# Mutating a nanobody against a CopY family regulator

The starting design is a nanobody modelled with its three binding loops across the strands, loops and a helix of a CopY family transcriptional regulator.

Target: MGNNDNIKRLPDAELEIMKELWAAGEPLTRPQLEQRLARKSWTSTTLLALLARLESKGFVSRQKQGKGYLYAAAVTRQEYLPVESRSALGRMFGGSARNLVAALAETHALSDTDIDELAAYLEQLRRKG

Starting nanobody: QVQLQESGGGLVQAGGSLRLSCTVSGRTGKYSWSGWFRQAAGKGREFVAAMNRSGELRYHTDSVKGRFTISKDSAKNTMYLQMNSLKPEDTAVYYCAHLQKPGNPFTSESYDNWGQGTQVTVSS

The predicted pose of the binder on its target:
Amino acid sequence: MGNNDNIKRLPDAELEIMKELWAAGEPLTRPQLEQRLARKSWTSTTLLALLARLESKGFVSRQKQGKGYLYAAAVTRQEYLPVESRSALGRMFGGSARNLVAALAETHALSDTDIDELAAYLEQLRRKG
Amino acid sequence: QVQLQESGGGLVQAGGSLRLSCTVSGRTGKYSWSGWFRQAAGKGREFVAAMNRSGELRYHTDSVKGRFTISKDSAKNTMYLQMNSLKPEDTAVYYCAHLQKPGNPFTSESYDNWGQGTQVTVSS
């Protein structure tokens, strides 16, 4: 409870590990994580250091299994997304959701379908109060 | 204070099934966990399964994976452990537990509230 009031955005390397844990949907061994993150070319030492940071921050829990460990997400992607969204909004767009949408539209990152879905969702939010 | 009450234990033949229930009363934390642990005679408590409050994260120990399923019914404030293909080595007292503060859901020491336990006995 108190930890989530103080949860900060993760550095990119740590977030990459979380993305793999979320995608797996199950605990992974260090070799399994290394295989999933092979494109990063991290040493085992680097991966272990990043996992230790995530564990200290409460994002990862490890379970002893034989001589090694299984690593599991302890924070869901849904729990993390608002942290990332607020950080991006505040840092790059001055807290303005309009400016974020405008930037996406300017780069053609919003399809007509995206616009329709956003409009419908915003109407739903207004009705809820 | 969270209070827990298990039910559903009993005697079953190997290969059979049981469903354990755990009713959770009191205010649970947003990032809390609920779990099942078991204790065979003369042994310590071992992790069986755990689930976060939303149910999005669900973890099972390897020896029960594919046979046991943790689930919940939020409307009834009840957590379940569906136990299929039971084996004699599954014989134990099964405890439900609640982890109110952030912590490691695999470790019994992290959990701050426990039920009284329900006996599961699997005969050959």
């Amino acid at each position: 409870m108190g930890n989530n009031d103080n949860i900060k955005r993760l550095p990119d390397a740590e977030l990459e590990i979380m993305k793999e844990l979320w995608a797996a949907g199950e605990p992974l061994t260090r070799p399994q994580l290394e295989q999933r993150l092979a494109r990063k070319s991290w040493t085992s030492t680097t991966l272990l250091a990043l996992l230790a940071r995530l564990e200290s921050k409460g994002f990862v829990s490890r379970q002893k299994q034989g001589k090694g460990y299984l690593y599991a997400a302890a924070v869901t992607r849904q729990e993390y997304l608002p942290v990332e969204s607020r950080s991006a909004l505040g840092r790059m767009f001055g807290g303005s959701a309009r400016n974020l949408v405008a930037a996406l539209a300017e780069t053609h990152a919003l399809s007509d379908t995206d616009i329709d879905e956003l409009a419908a969702y915003l109407e739903q939010l207004r009705r809820k109060g | 204070q969270v209070q827990l009450q298990e039910s559903g234990g009993g005697l079953v033949q190997a290969g059979g099934s049981l469903r354990l229930s755990c009713t959770v009363s009191g205010r649970t934390g947003k990032y809390s966990w609920s779990g099942w642990f078991r204790q065979a005679a003369g042994k310590g408590r071992e992790f069986v399964a755990a689930m976060n409050r939303s149910g999005e994260l669900r973890y099972h120990t390897d020896s029960v994976k594919g046979r046991f399923t943790i689930s919940k019914d939020s409307a009834k404030n009840t957590m379940y452990l569906q136990m299929n293909s039971l084996k004699p080595e599954d014989t134990a007292v099964y405890y439900c537990a609640h982890l109110q503060k952030p912590g490691n859901p695999f470790t019994s020491e992290s959990y701050d509230n426990w039920g009284q336990g329900t006996q599961v006995t699997v005969s050959s």

Numbering is sequential along each chain. In CDR1, Tyr31 meets target Asn4 and Glu79. In CDR2, Leu57 lies along target residues 73–76, and Tyr59 hydrogen-bonds to target Ala73's backbone. In CDR3, Phe106 covers target Ser61, Gln63 and Ala72.

All structures and outcomes here are computed predictions, not measurements. Each variant mutates the best nanobody so far, called the reference.

## 1. Gln100 and Pro102

Gln100 has no steady partner, and Pro102 grazes target Met1. Do glutamate in place of Gln100 and leucine in place of Pro102 improve predicted binding?

It appears so, and this variant becomes the reference. Glu100 finds no steady partner, Leu57 loses target Ala73, and Leu102 brushes target Ile7, Lys57, Gly58 and Val75. Leucine may suit this partly hydrophobic patch, though neither mutation is isolated.

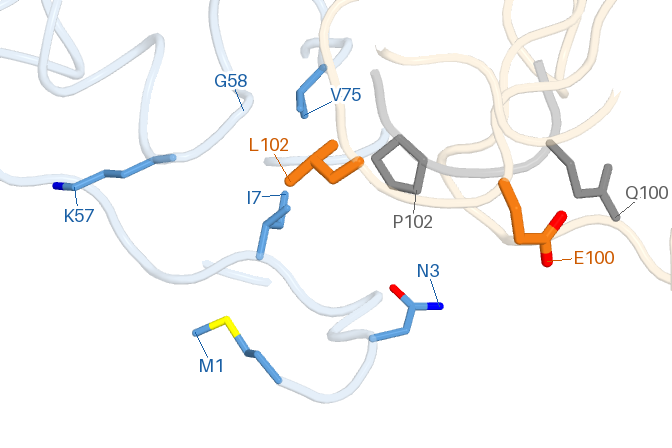
Leu102 and Glu100 (orange) replace the old side chains (gray), with target Met1, Ile7 and Val75 in blue. In every panel, a dashed line is a polar contact in that particular model; only those that persist from model to model count as bonds in the text.

## 2. Tyr31, Tyr59 and Leu102

Tyr31 now contacts target Asp5, Ile7 and Glu79; Tyr59 rests against target Pro27 and Ala72. True or false: valine in place of Tyr31, asparagine in place of Tyr59 and serine in place of Leu102 strengthen binding.

False; predicted binding gets far weaker, with no reliable placement. All three side chains shrink, probably sacrificing hydrophobic contact.

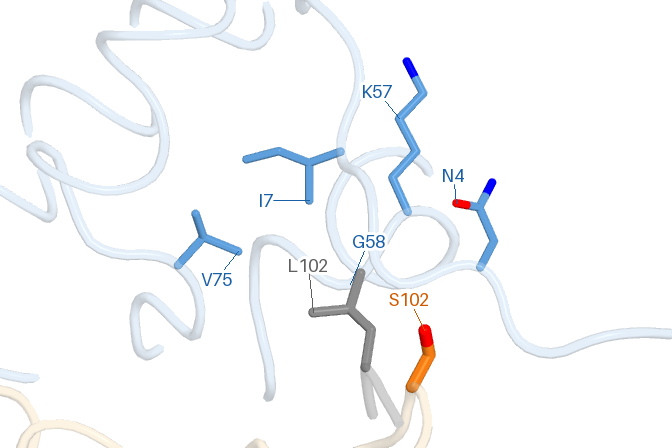
Ser102 overlaid on the reference pose, with target Ile7 and Val75.

## 3. Tyr31, Leu102 and Gly103

Tyr31 and Leu102 share target Ile7, and Gly103 skims target Ser61. True or false: phenylalanine in place of Tyr31, proline in place of Leu102 and aspartate in place of Gly103 would outperform the reference.

False; the variant is predicted to underperform. Phe31 loses target Glu79, Pro102 has no steady contact, and Phe106 loses target Arg62, while Asp103 still skims Ser61. The missing hydroxyl and leucine may both matter.

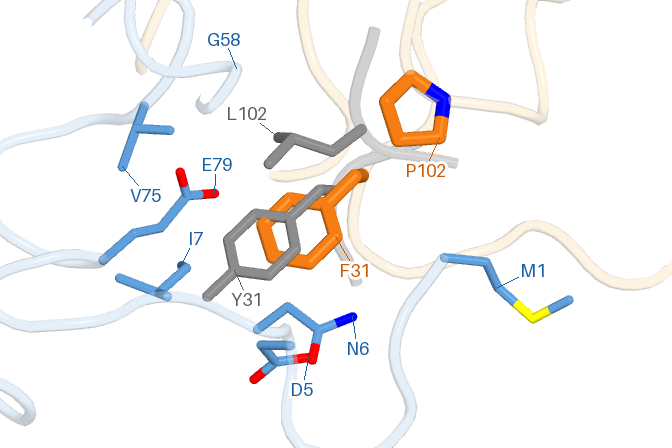
Phe31 and Pro102, with target Asp5, Ile7 and Glu79.

## 4. Leu102 and Asn104

Leu102 borders target Val75; Asn104 contacts target Ser61 and hydrogen-bonds to target Arg62's backbone. Consider glutamine in place of Leu102 and serine in place of Asn104. Do they raise, lower or preserve predicted binding?

They lower it. Gln102 shifts to target Met1 and Ser104 loses the hydrogen bond, perhaps because it is too short. Contacts gained by Leu57 and Pro105 do not compensate.

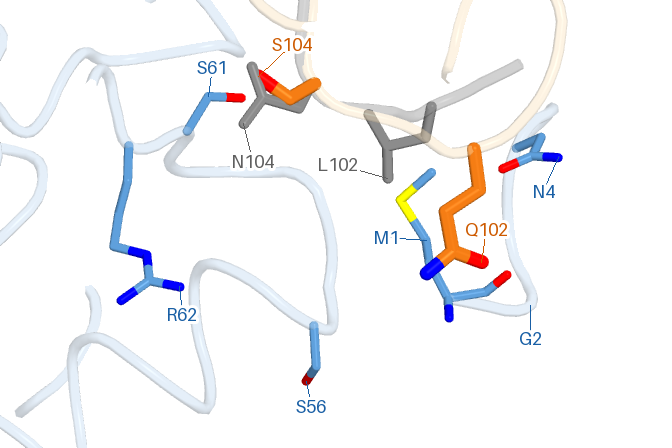
Gln102 and Ser104, with the old binder overlaid on the new pose and target Met1, Ser61 and Arg62.

## 5. Lys30 and Leu102

Lys30 grazes target Asp5 and Glu79, and Leu102 grazes target Ile7. Is the binder improved by isoleucine in place of Lys30 and methionine in place of Leu102?

It appears not; predicted binding worsens. Met102 settles against target Ile7 and Gly58, Ile30 brushes target Asn4 and Glu79, and Tyr31 loses target Asp5. Removing a positive charge near two acidic residues may outweigh the closer packing.

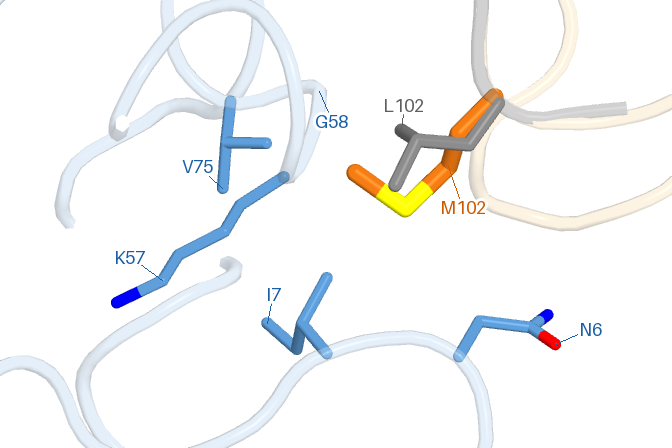
Met102, with target Ile7 and Gly58.

## 6. Gly29, Tyr31 and Tyr59

Gly29 has no steady partner, whereas Tyr31 reaches target Asp5 and Glu79, and Tyr59 target Ala73. True or false: threonine in place of Gly29, glutamate in place of Tyr31 and aspartate in place of Tyr59 strengthen binding.

False; computed binding is far weaker, and no dependable pose emerges. Both rings disappear, and Glu31 may repel its acidic neighbours.

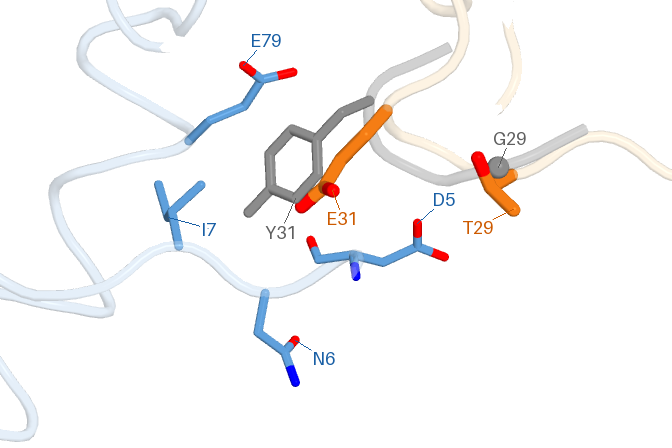
Glu31 and Thr29 overlaid on the reference pose, with target Asp5 and Glu79.

## 7. Gly29, Tyr31 and Tyr59 again

The same contacts are at stake. True or false: asparagine in place of Gly29, arginine in place of Tyr31 and glutamine in place of Tyr59 would outperform the reference.

False; the variant is predicted to fall far behind, its position uncertain. Neither charge at position 31 rescues these combinations, suggesting that the lost rings are the shared problem.

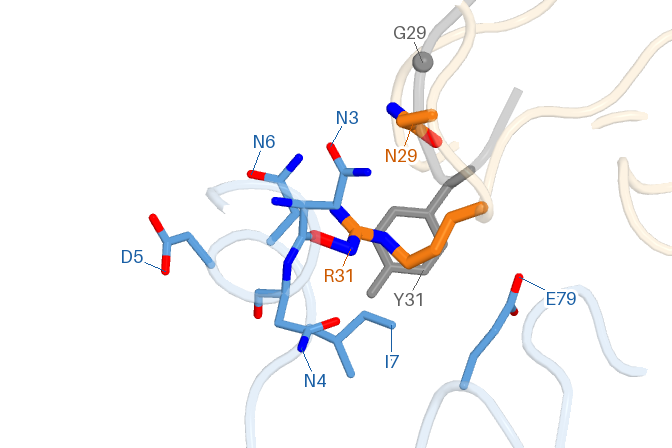
Arg31 and Asn29, with target Asp5, Ile7 and Glu79.

## 8. Tyr31 and Phe106

Tyr31 meets target Asp5, Ile7 and Glu79; Phe106 covers target residues 61–63 and Ala72. Consider leucine in place of Tyr31 and asparagine in place of Phe106. Does predicted binding rise, fall or hold?

It falls. Leu31 keeps tyrosine's partners, but Asn106 only skims target residues 61–63. Hydrogen bonds form to target Asp5, Glu55 and Gln63 while those to target Arg62 and Gln65 vanish. Phenylalanine's broad face may steady this region.

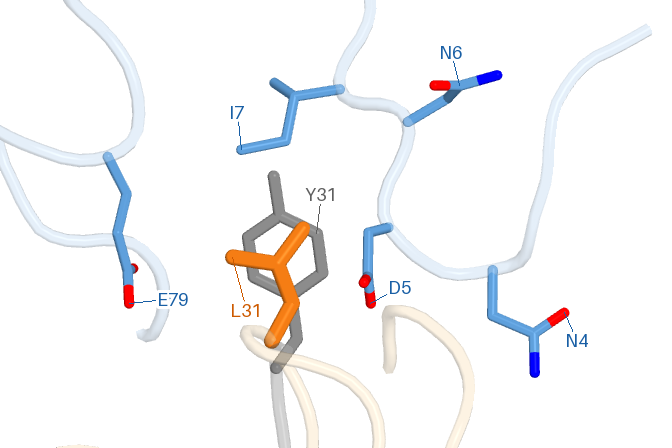
Leu31, with target Asp5, Ile7 and Glu79.

## 9. Leu57 and Phe106

Leu57 rests on target Ala74 and Thr76, and Phe106 on the target's strands. Do glutamate in place of Leu57 and methionine in place of Phe106 improve the binder?

It appears not; predicted binding worsens sharply, leaving no trustworthy arrangement. A charge beside alanine and the lost ring are both plausible causes.

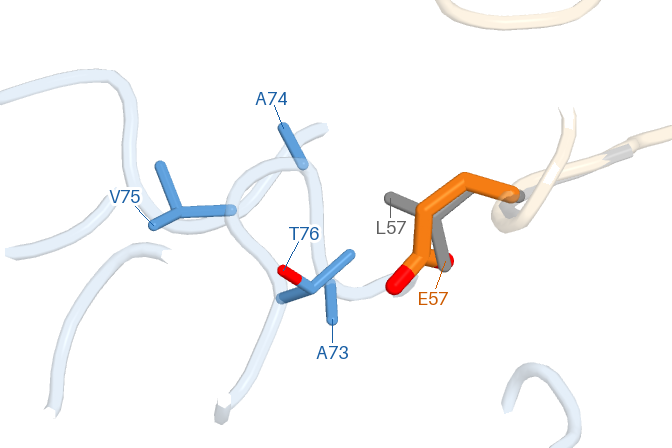
Glu57 overlaid on the reference pose, with target Ala74 and Thr76.

## 10. Trp33, Asn52 and Lys101

Trp33 covers target Ala74, Asn52 brushes target Thr76 and Glu79, and Lys101 contacts target Asn3. True or false: asparagine in place of Trp33, proline in place of Asn52 and tyrosine in place of Lys101 strengthen binding.

False; predicted binding is much weaker and the pose unresolved. Losing tryptophan may leave a gap, and proline may distort CDR2.

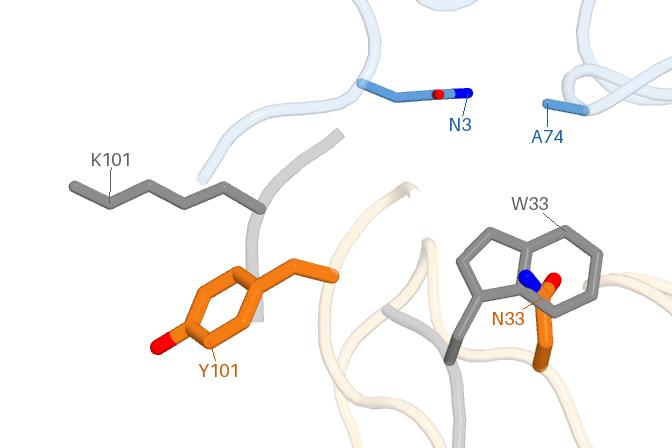
Tyr101 and Asn33, with target Asn3 and Ala74.

## 11. Trp33 and Gly103

Trp33 sits on target Ala74, and Gly103 near target Ser61. True or false: isoleucine in place of Trp33 and threonine in place of Gly103 would outperform the reference.

False; the variant is expected to do far worse and cannot be placed reliably. Hydrophobicity alone may not replace tryptophan's ring, although threonine could also strain CDR3.

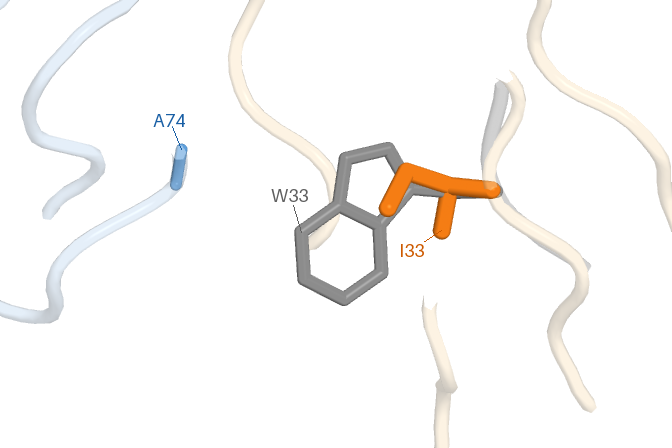
Ile33 overlaid on the reference pose, with target Ala74.

## 12. Gly29, Leu57 and Tyr59

Gly29 lacks steady contacts, while Leu57 meets target Ala74 and Tyr59 target Pro27. Consider arginine in place of Gly29, valine in place of Leu57 and aspartate in place of Tyr59. Do they raise, lower or preserve predicted binding?

They lower it greatly, with no credible docking. Every Tyr59 replacement shares this fate, which implicates that residue without isolating it.

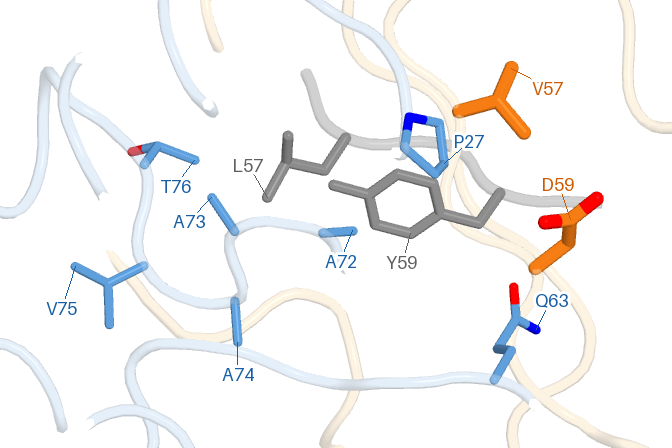
Asp59 and Val57, with target Pro27, Ala72, Ala73 and Ala74.

## 13. Asn52, Leu102 and Asn104

Asn52 borders target Glu79, Leu102 borders target Ile7, and Asn104 hydrogen-bonds to target Arg62. Is the binder improved by aspartate in place of Asn52, tyrosine in place of Leu102 and lysine in place of Asn104?

It appears not; modelled binding is far worse, with no reliable contacts to explain it. Both new charges might face repulsion, and tyrosine might crowd its patch.

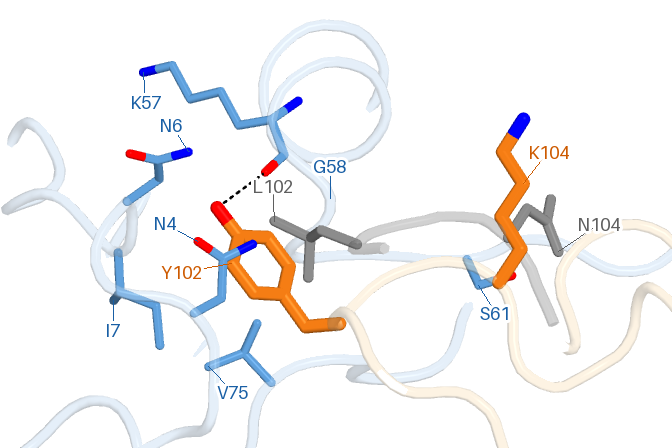
Tyr102 and Lys104, with target Ile7, Ser61 and Val75.

## 14. Lys101 and Leu102

Lys101 contacts target Asn3, and Leu102 skims target Ile7 and Val75. True or false: arginine in place of Lys101 and glycine in place of Leu102 strengthen binding.

False; predicted binding drops steeply, without a settled pose. Arginine keeps the charge, so glycine's flexibility and missing side chain seem the likelier cause.

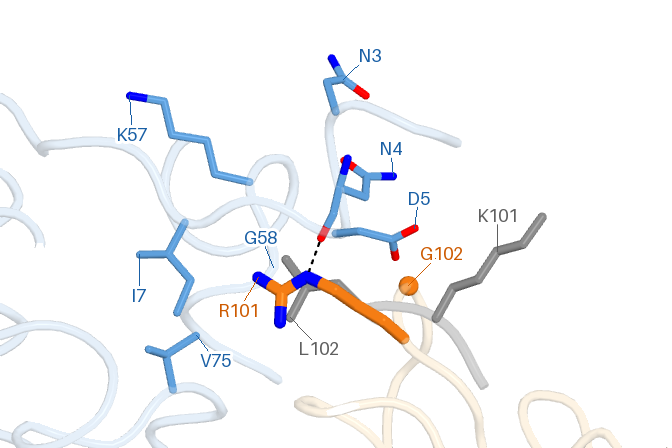
Gly102 and Arg101, with target Asn3, Ile7 and Val75.

## 15. Arg58, Pro105 and Ser108

Pro105 grazes target Ser61; Arg58 and Ser108 have no steady partners. True or false: alanine in place of Arg58, valine in place of Pro105 and proline in place of Ser108 would outperform the reference.

True; predicted binding is far better, and all three mutations are kept. Val105's backbone hydrogen-bonds to target Ser61, and Trp33 gains a hydrogen bond to target Ala74's backbone. Valine supplies a backbone NH that proline lacks, which may explain the gain. Ala58 and Pro108 make no steady contact but could help shape the loops.

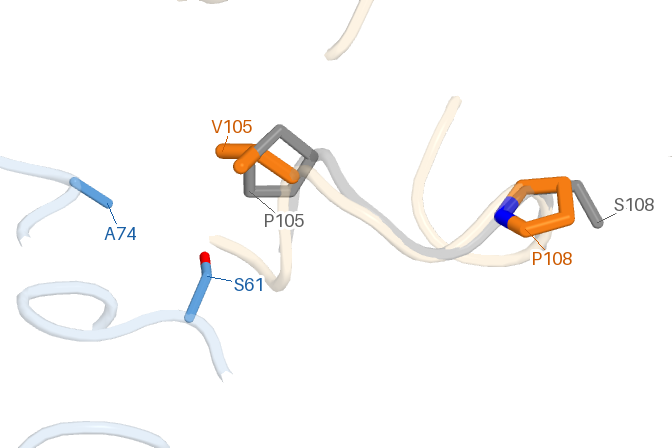
Val105 and Pro108, with target Ser61 and Ala74.

## What this target wants

Variant 15 is the best overall, carrying Ala58, Glu100, Leu102, Val105 and Pro108. It is predicted to bind far better than the start, with moderate confidence in its interface.

Final nanobody: QVQLQESGGGLVQAGGSLRLSCTVSGRTGKYSWSGWFRQAAGKGREFVAAMNRSGELAYHTDSVKGRFTISKDSAKNTMYLQMNSLKPEDTAVYYCAHLEKLGNVFTPESYDNWGQGTQVTVSS

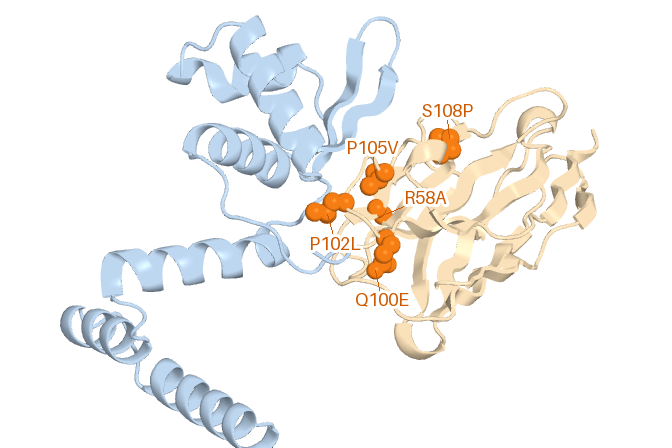
The final complex, with the target pale blue, the binder pale orange and mutated side chains as orange spheres.

The predictions favor an aromatic core on the binder: Tyr31 against target Ile7 and Glu79, Trp33 on target Ala74, Tyr59 against target Pro27 and Ala72, and Phe106 across the target's strands. They also favor leucines at 57 and 102, hydrogen bonds from Trp33, Tyr59 and Asn104 to the target's backbone, and a backbone at 105 that can bond to target Ser61.

They disfavor trading those rings for smaller or polar groups, shortening Asn104, or adding charge at 57, 59 or 104. Because every variant combines mutations, each single-position preference remains an inference.